# Designing a minibinder against TusB

The target is protein TusB from Alteromonadaceae.

Target sequence: MILHKLSHSPYSQKNFVSLLTRITDKDGILLTQDATYALSSTEYCQLLLKQTVNVYALEPDTIARGIQPVMSEIQLVDYAEFVTLALKYNNVISW

Starting binder sequence: SREKRVAKLRELMREAARNSGDPEEKEDYFNFILSLIVRLAREGNPKKAGEFLDQLERKARKYLN

Folding the sequences together gives this model.
Amino acid sequence: MILHKLSHSPYSQKNFVSLLTRITDKDGILLTQDATYALSSTEYCQLLLKQTVNVYALEPDTIARGIQPVMSEIQLVDYAEFVTLALKYNNVISW
Amino acid sequence: SREKRVAKLRELMREAARNSGDPEEKEDYFNFILSLIVRLAREGNPKKAGEFLDQLERKARKYLN
Repeated sequence: MILHKLSHSPYSQKNFVSLLTRITDKDGILLTQDATYALSSTEYCQLLLKQTVNVYALEPDTIARGIQPVMSEIQLVDYAEFVTLALKYNNVISW
Repeated sequence: SREKRVAKLRELMREAARNSGDPEEKEDYFNFILSLIVRLAREGNPKKAGEFLDQLERKARKYLN
């Protein structure tokens, strides 16, 4: 079980969709920094949720960018909840 | 002190990582979580940060004999 921490905008990362196919349904996805821009796109949110139901976004990064998430299935987490998430997984991989 | 505890924990995490199947990846994992806990302590939640240090230590000790 791996927590995949994404930090780059899906709009600027050429391999975004192909990289998602490497994520298993047992894994988690955490959107941080510019990756939180995915939260404003129904299409990107649906692609993420297709890989796993365990999709999270860092709340401070979302607020800092003025993003209003379009899908409630993606859970916003604060820093304490982020620590809890990271401890639940066997590893954290940064994209 | 908290600094002494963090220093002891870092040594323990290095030893735990050496006993794992991928030492560099596991040390990166431990150091990443520690950096989050330190950030949380700085942002005014030191009680919760202490609880997370306990959890991180327990997780690392599972790699030690």

All structures here are modeled, and the effects on binding are computed estimates that no experiment has tested.

## Y29A and F32D

The Y29A/F32D variant should bind far less avidly than the starting design. On the binder's second helix, Y29 hydrogen-bonds to the target backbone at A86 and Y89, while F32 rests against target K5, F82 and V92. The variant cannot be placed reliably, perhaps because it loses both rings and brings a charge to a largely nonpolar patch.

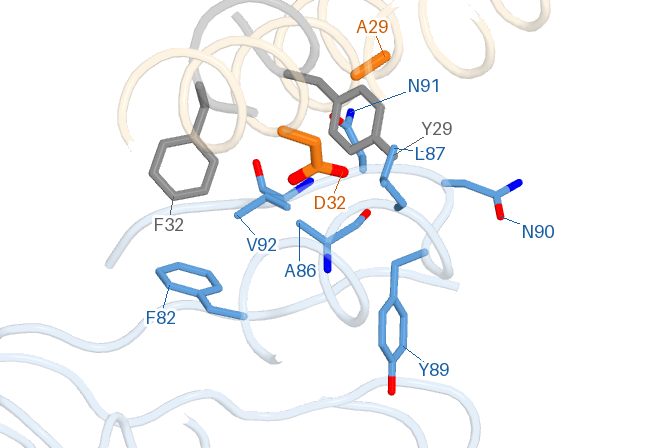
Y29A and F32D overlaid on the earlier pose, with old side chains gray, new ones orange and target residues, including F82 and V92, blue. Throughout, dashed lines are the polar contacts of just the one model drawn; the text counts only contacts that most of the models share.

## F52Y and K59M

For F52Y with K59M, both in the third helix, the likely result is much worse binding. Y52 adds hydrogen bonds to target T84 and the A80 backbone, but M59 forfeits lysine's bonds to the target backbone at L87 and Y89. New hydrogen bonds evidently guarantee no net gain, though either swap could be responsible.

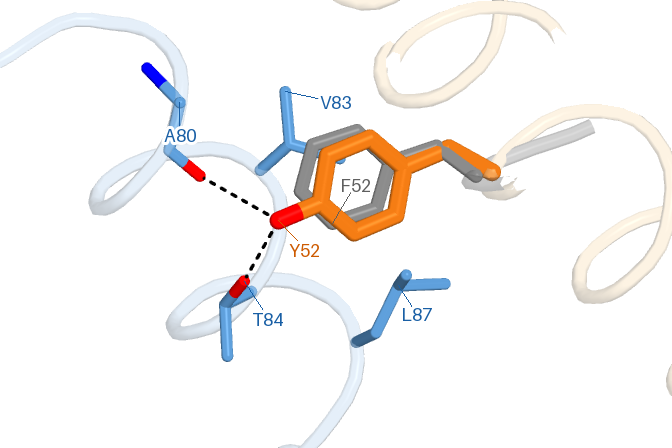
F52Y beside target A80, V83, T84 and L87.

## L36F and K48W

With L36F and K48W, predicted affinity falls. Binder position 36 keeps target F82 but trades V83 for Y79, while W48 gains a contact with target A80. The ring at 36 may fit less well than leucine, although the two effects cannot be separated.

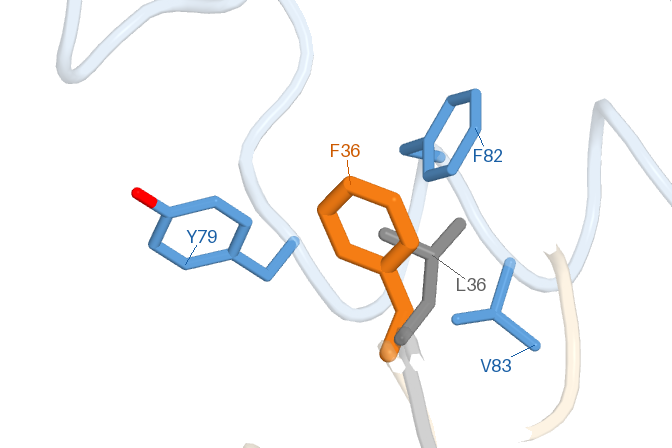
L36F beside target Y79, F82 and V83.

## E25Q, P46F and N65Q

Modeling indicates that E25Q, P46F and N65Q together strengthen the interface, and this variant becomes the current lead. Q25, on the second helix, hydrogen-bonds to target N91 as glutamate does, and positions 46 and 65 make no lasting target contact. Elsewhere, binder L40 gains target Y79 and binder I37 loses target V83. These contacts offer no clear explanation for the improvement.

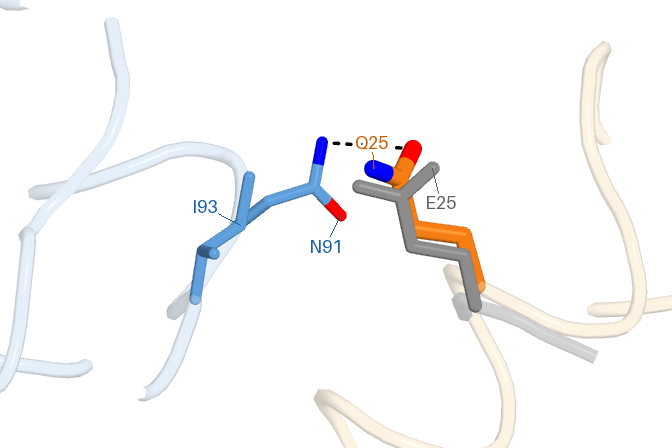
E25Q near target N91 and I93.

## Y29T and N45M

The Y29T/N45M variant should bind more avidly than the current lead, and both swaps are kept. Threonine gives up tyrosine's hydrogen bonds to target A86 and Y89 for one to the backbone of V92, in a target strand. Binder Q25, I37 and L56 gain contacts with target I93, V83 and L87, respectively. The shorter side chain may let the helices settle closer, though loop residue M45, which stays off the target, could contribute indirectly.

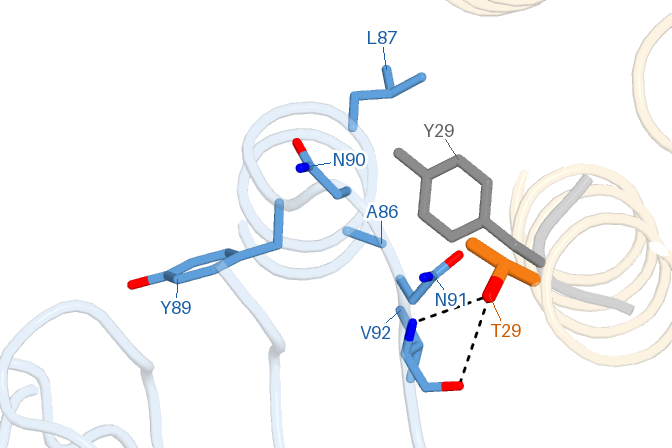
Y29T with target A86, Y89, N91 and V92.

## F52L

In short, F52L likely worsens binding. In the current lead, F52 spans A80, V83, T84 and L87 on the target helix, whereas leucine reaches only V83. Binder K48 picks up target A80, but this apparently cannot replace the broad face of the ring.

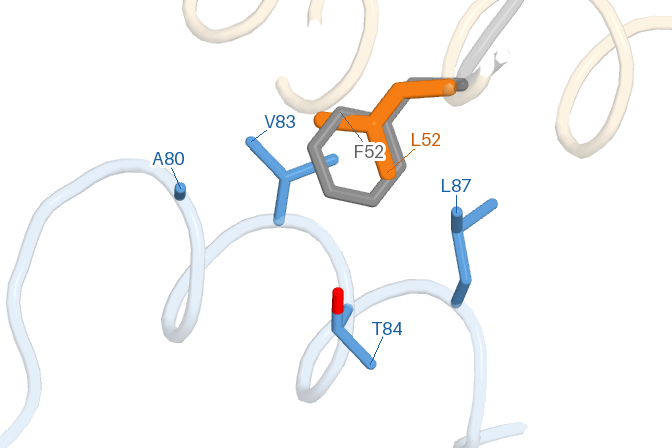
F52L facing target A80, V83, T84 and L87.

## I33V, R39L and F52V

With I33V, R39L and F52V, predicted affinity falls sharply. Each side chain shrinks: V33 loses target A86, L39 cannot keep arginine's hydrogen bond to target Y79, and V52 loses target A80 and T84. The losses probably accumulate along the target helix.

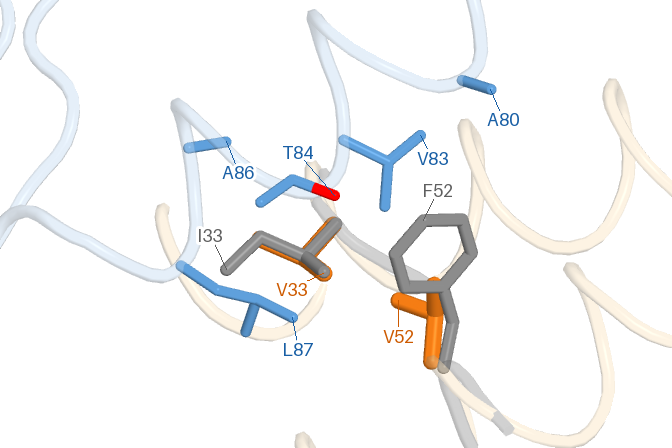
F52V and I33V near target A80, V83, A86 and L87.

## Q25R and T29V

The model suggests that Q25R with T29V weakens the interface. R25 loses the hydrogen bond to target N91 and the contact with I93. Valine resembles threonine in shape but lacks the hydroxyl, and the bond to the target's V92 backbone disappears. Together the swaps suggest that this strand favors polar partners.

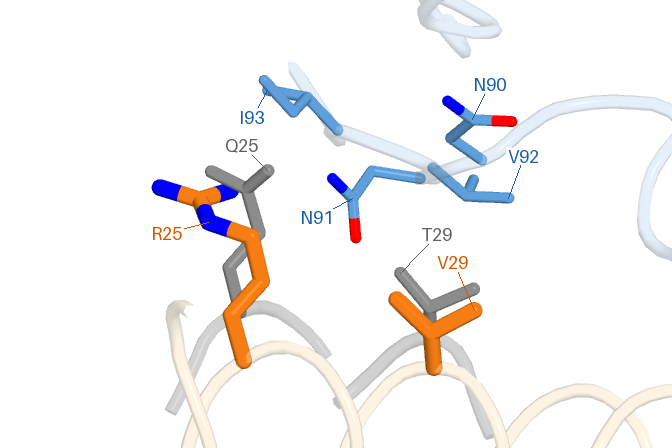
T29V and Q25R along target N90, N91, V92 and I93.

## L36V

The L36V variant should bind less avidly than the current lead. Valine still meets target F82 and V83 and even adds Y79, so its partners alone do not explain the decline. Being shorter and branched next to the backbone, it may pack less snugly or destabilize the second helix.

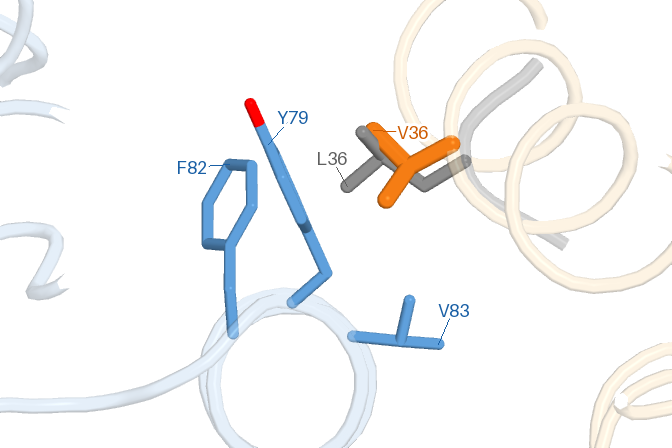
L36V against target Y79, F82 and V83.

## F32L

The likely result of F32L is better binding, and the swap joins the current lead. Leucine retains target F82 and V92 while releasing K5, and binder L36, one turn away, gains target Y79. A smaller nonpolar side chain may seat this part of the helix more comfortably.

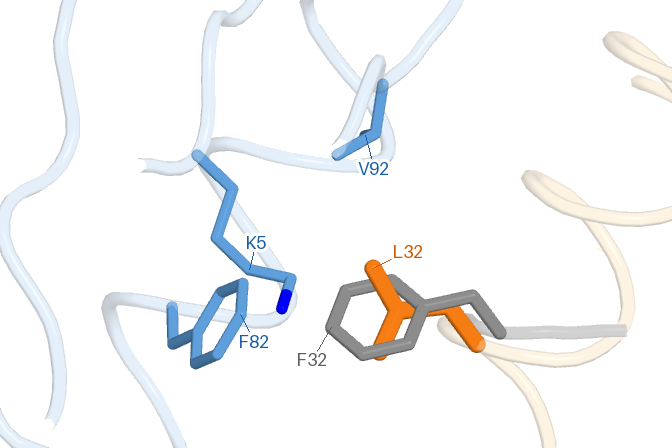
F32L beside target K5, F82 and V92.

## K26R, R39Y and F52L

With K26R, R39Y and F52L, expected affinity drops. R26 preserves the hydrogen bonds to target N91 and the N90 backbone, and Y39 still lies against target Y79. L52 loses target A80, however, and binder L36 and Q55 each shed a contact. F52L is a plausible cause, since it is also unfavorable alone.

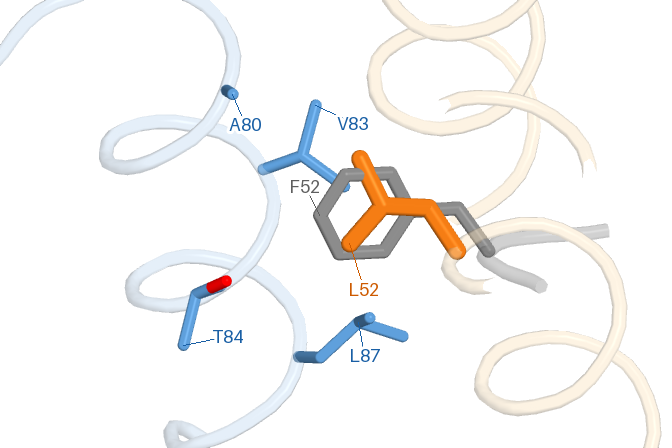
F52L with target A80, V83, T84 and L87.

## L32S

According to the model, L32S greatly weakens the interface. Serine holds neither target F82 nor V92, and binder L36 loses target Y79. Position 32 can do without a ring, but it appears to need enough hydrocarbon to cover this patch.

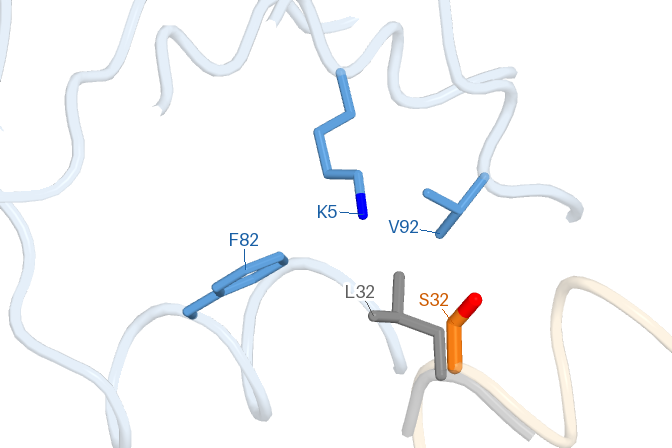
L32S near target K5, F82 and V92.

## L36Y

The L36Y variant should bind less tightly than the current lead. Like phenylalanine at this position, tyrosine contacts target Y79 and F82 but misses V83. Since valine also fares worse, the site seems to select for leucine's shape rather than for bulk.

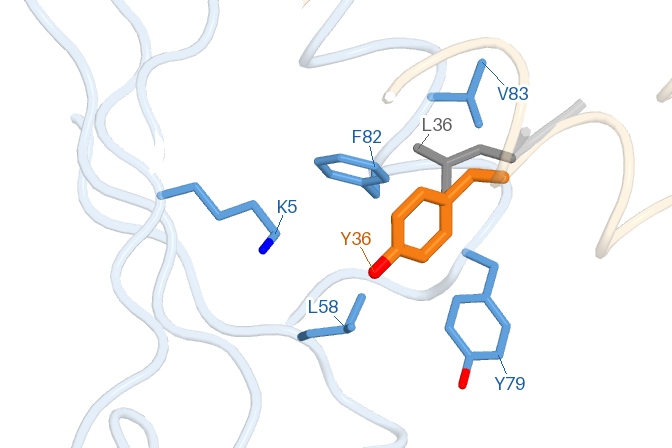
L36Y among target K5, L58, Y79, F82 and V83.

## F52R

For F52R, the forecast is much worse binding. Arginine keeps target V83 and hydrogen-bonds to T84, but loses A80. Binder L32 and L36 also lose target F82 and Y79, respectively. The new bond probably cannot repay the cost of placing a charge against a mostly nonpolar surface.

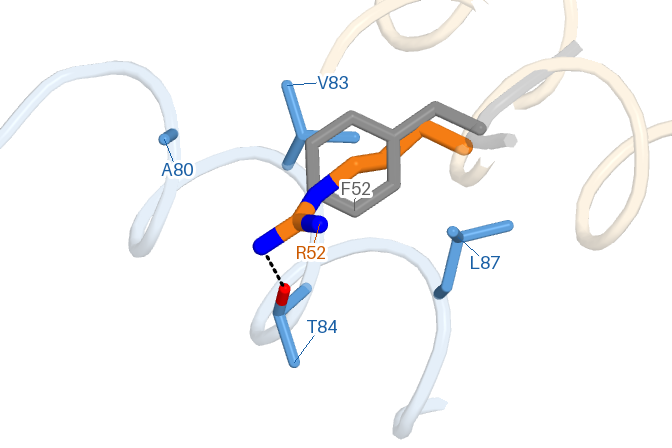
F52R facing target A80, V83, T84 and L87.

## M13I and N19R

With M13I and N19R, predicted affinity stays about where it was, and neither swap is kept. Both lie in the binder's first helix and make no sustained target contact before or after, which is consistent with a neutral result.

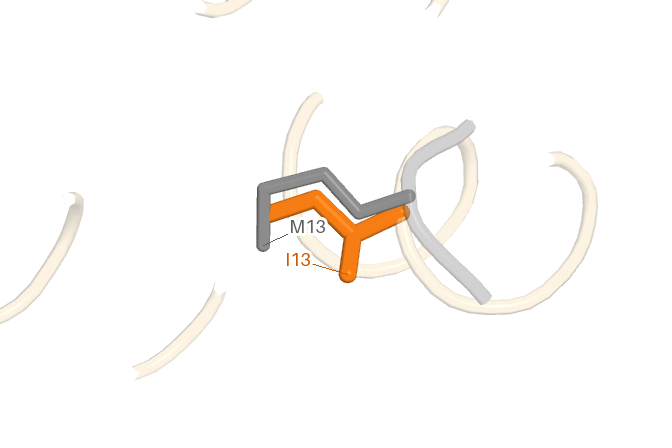
M13I, with no target residue near enough to draw.

## I33M

Modeling indicates that I33M weakens the interface severely. Methionine keeps isoleucine's partners, target A86 and L87, but binder L36 loses target Y79 and binder L56 loses target L87. The longer, more flexible side chain may disturb how the second and third helices sit on the target.

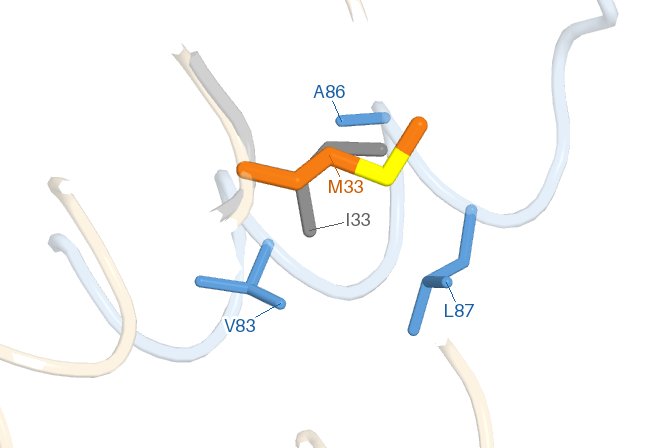
I33M beside target V83, A86 and L87.

## M45E, K48V and K59I

The M45E/K48V/K59I variant should bind less avidly than the current lead. Position 45 remains off the target, and V48 gives up only a glancing contact with target A80. I59 merely brushes target L87 and loses lysine's hydrogen bonds to the L87 and Y89 backbone. That loss is the likeliest cause, although no variant isolates it.

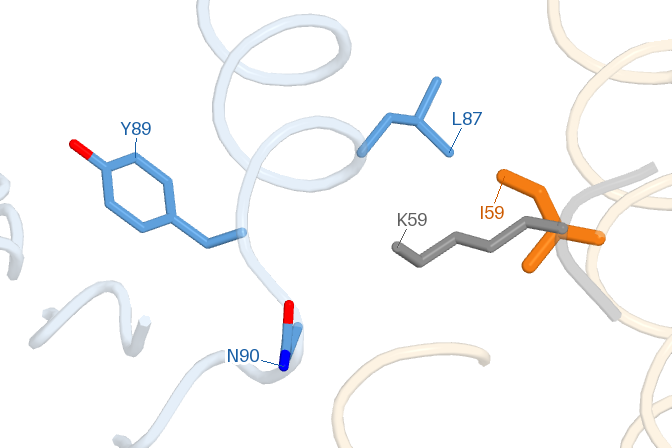
K59I near target L87, Y89 and N90.

## K26L, L36V and F52A

In brief, K26L, L36V and F52A likely worsen binding. L26 loses the hydrogen bonds to target N90 and N91, V36 keeps leucine's partners, and A52 reaches only target V83. Binder Q25 moves its hydrogen bond from target N91 to the V92 backbone, and binder Q55 gains one to target T84, but these adjustments apparently fail to compensate.

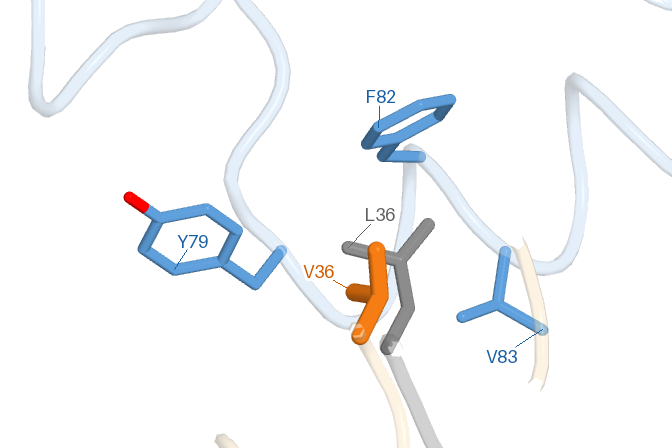
L36V with target Y79, F82 and V83.

## The final design

The best design carries E25Q, Y29T, F32L, N45M, P46F and N65Q. It is predicted to bind far better than the starting design, and its interface is modeled with confidence.

Final binder sequence: SREKRVAKLRELMREAARNSGDPEQKEDTFNLILSLIVRLAREGMFKKAGEFLDQLERKARKYLQ

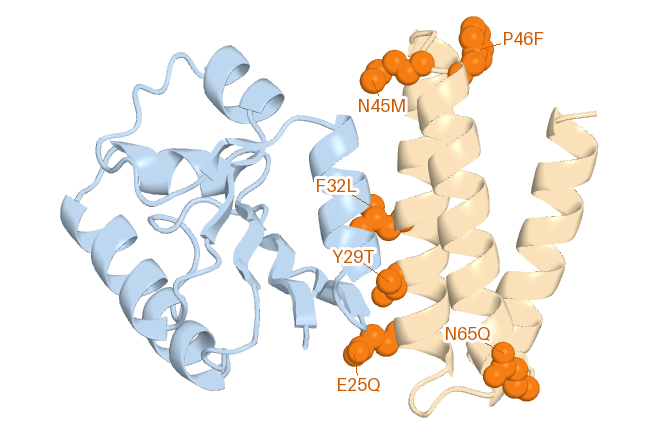
The final complex, with the target pale blue, the binder pale orange and the swapped side chains as orange spheres.

## What TusB wants from a binder

The predictions favor a closely fitted nonpolar center covering the target helix from Y79 to L87 and nearby V92. On the binder, this means leucine at 32 and 36, isoleucine at 33 and phenylalanine at 52, supported by I37, R39, L40, Q55 and L56.

Beside this center, they favor polar binder side chains that hydrogen-bond to the target's loop and strand: Q25 to N91, K26 to N90 and N91, T29 to the V92 backbone, and K59 to the backbone of L87 and Y89. These preferences are less certain because they come from combined swaps.

The predictions argue against small polar residues at 32, methionine at 33, valine or aromatic rings at 36, smaller or charged residues at 52, and nonpolar replacements for the side chains that bond to the target backbone.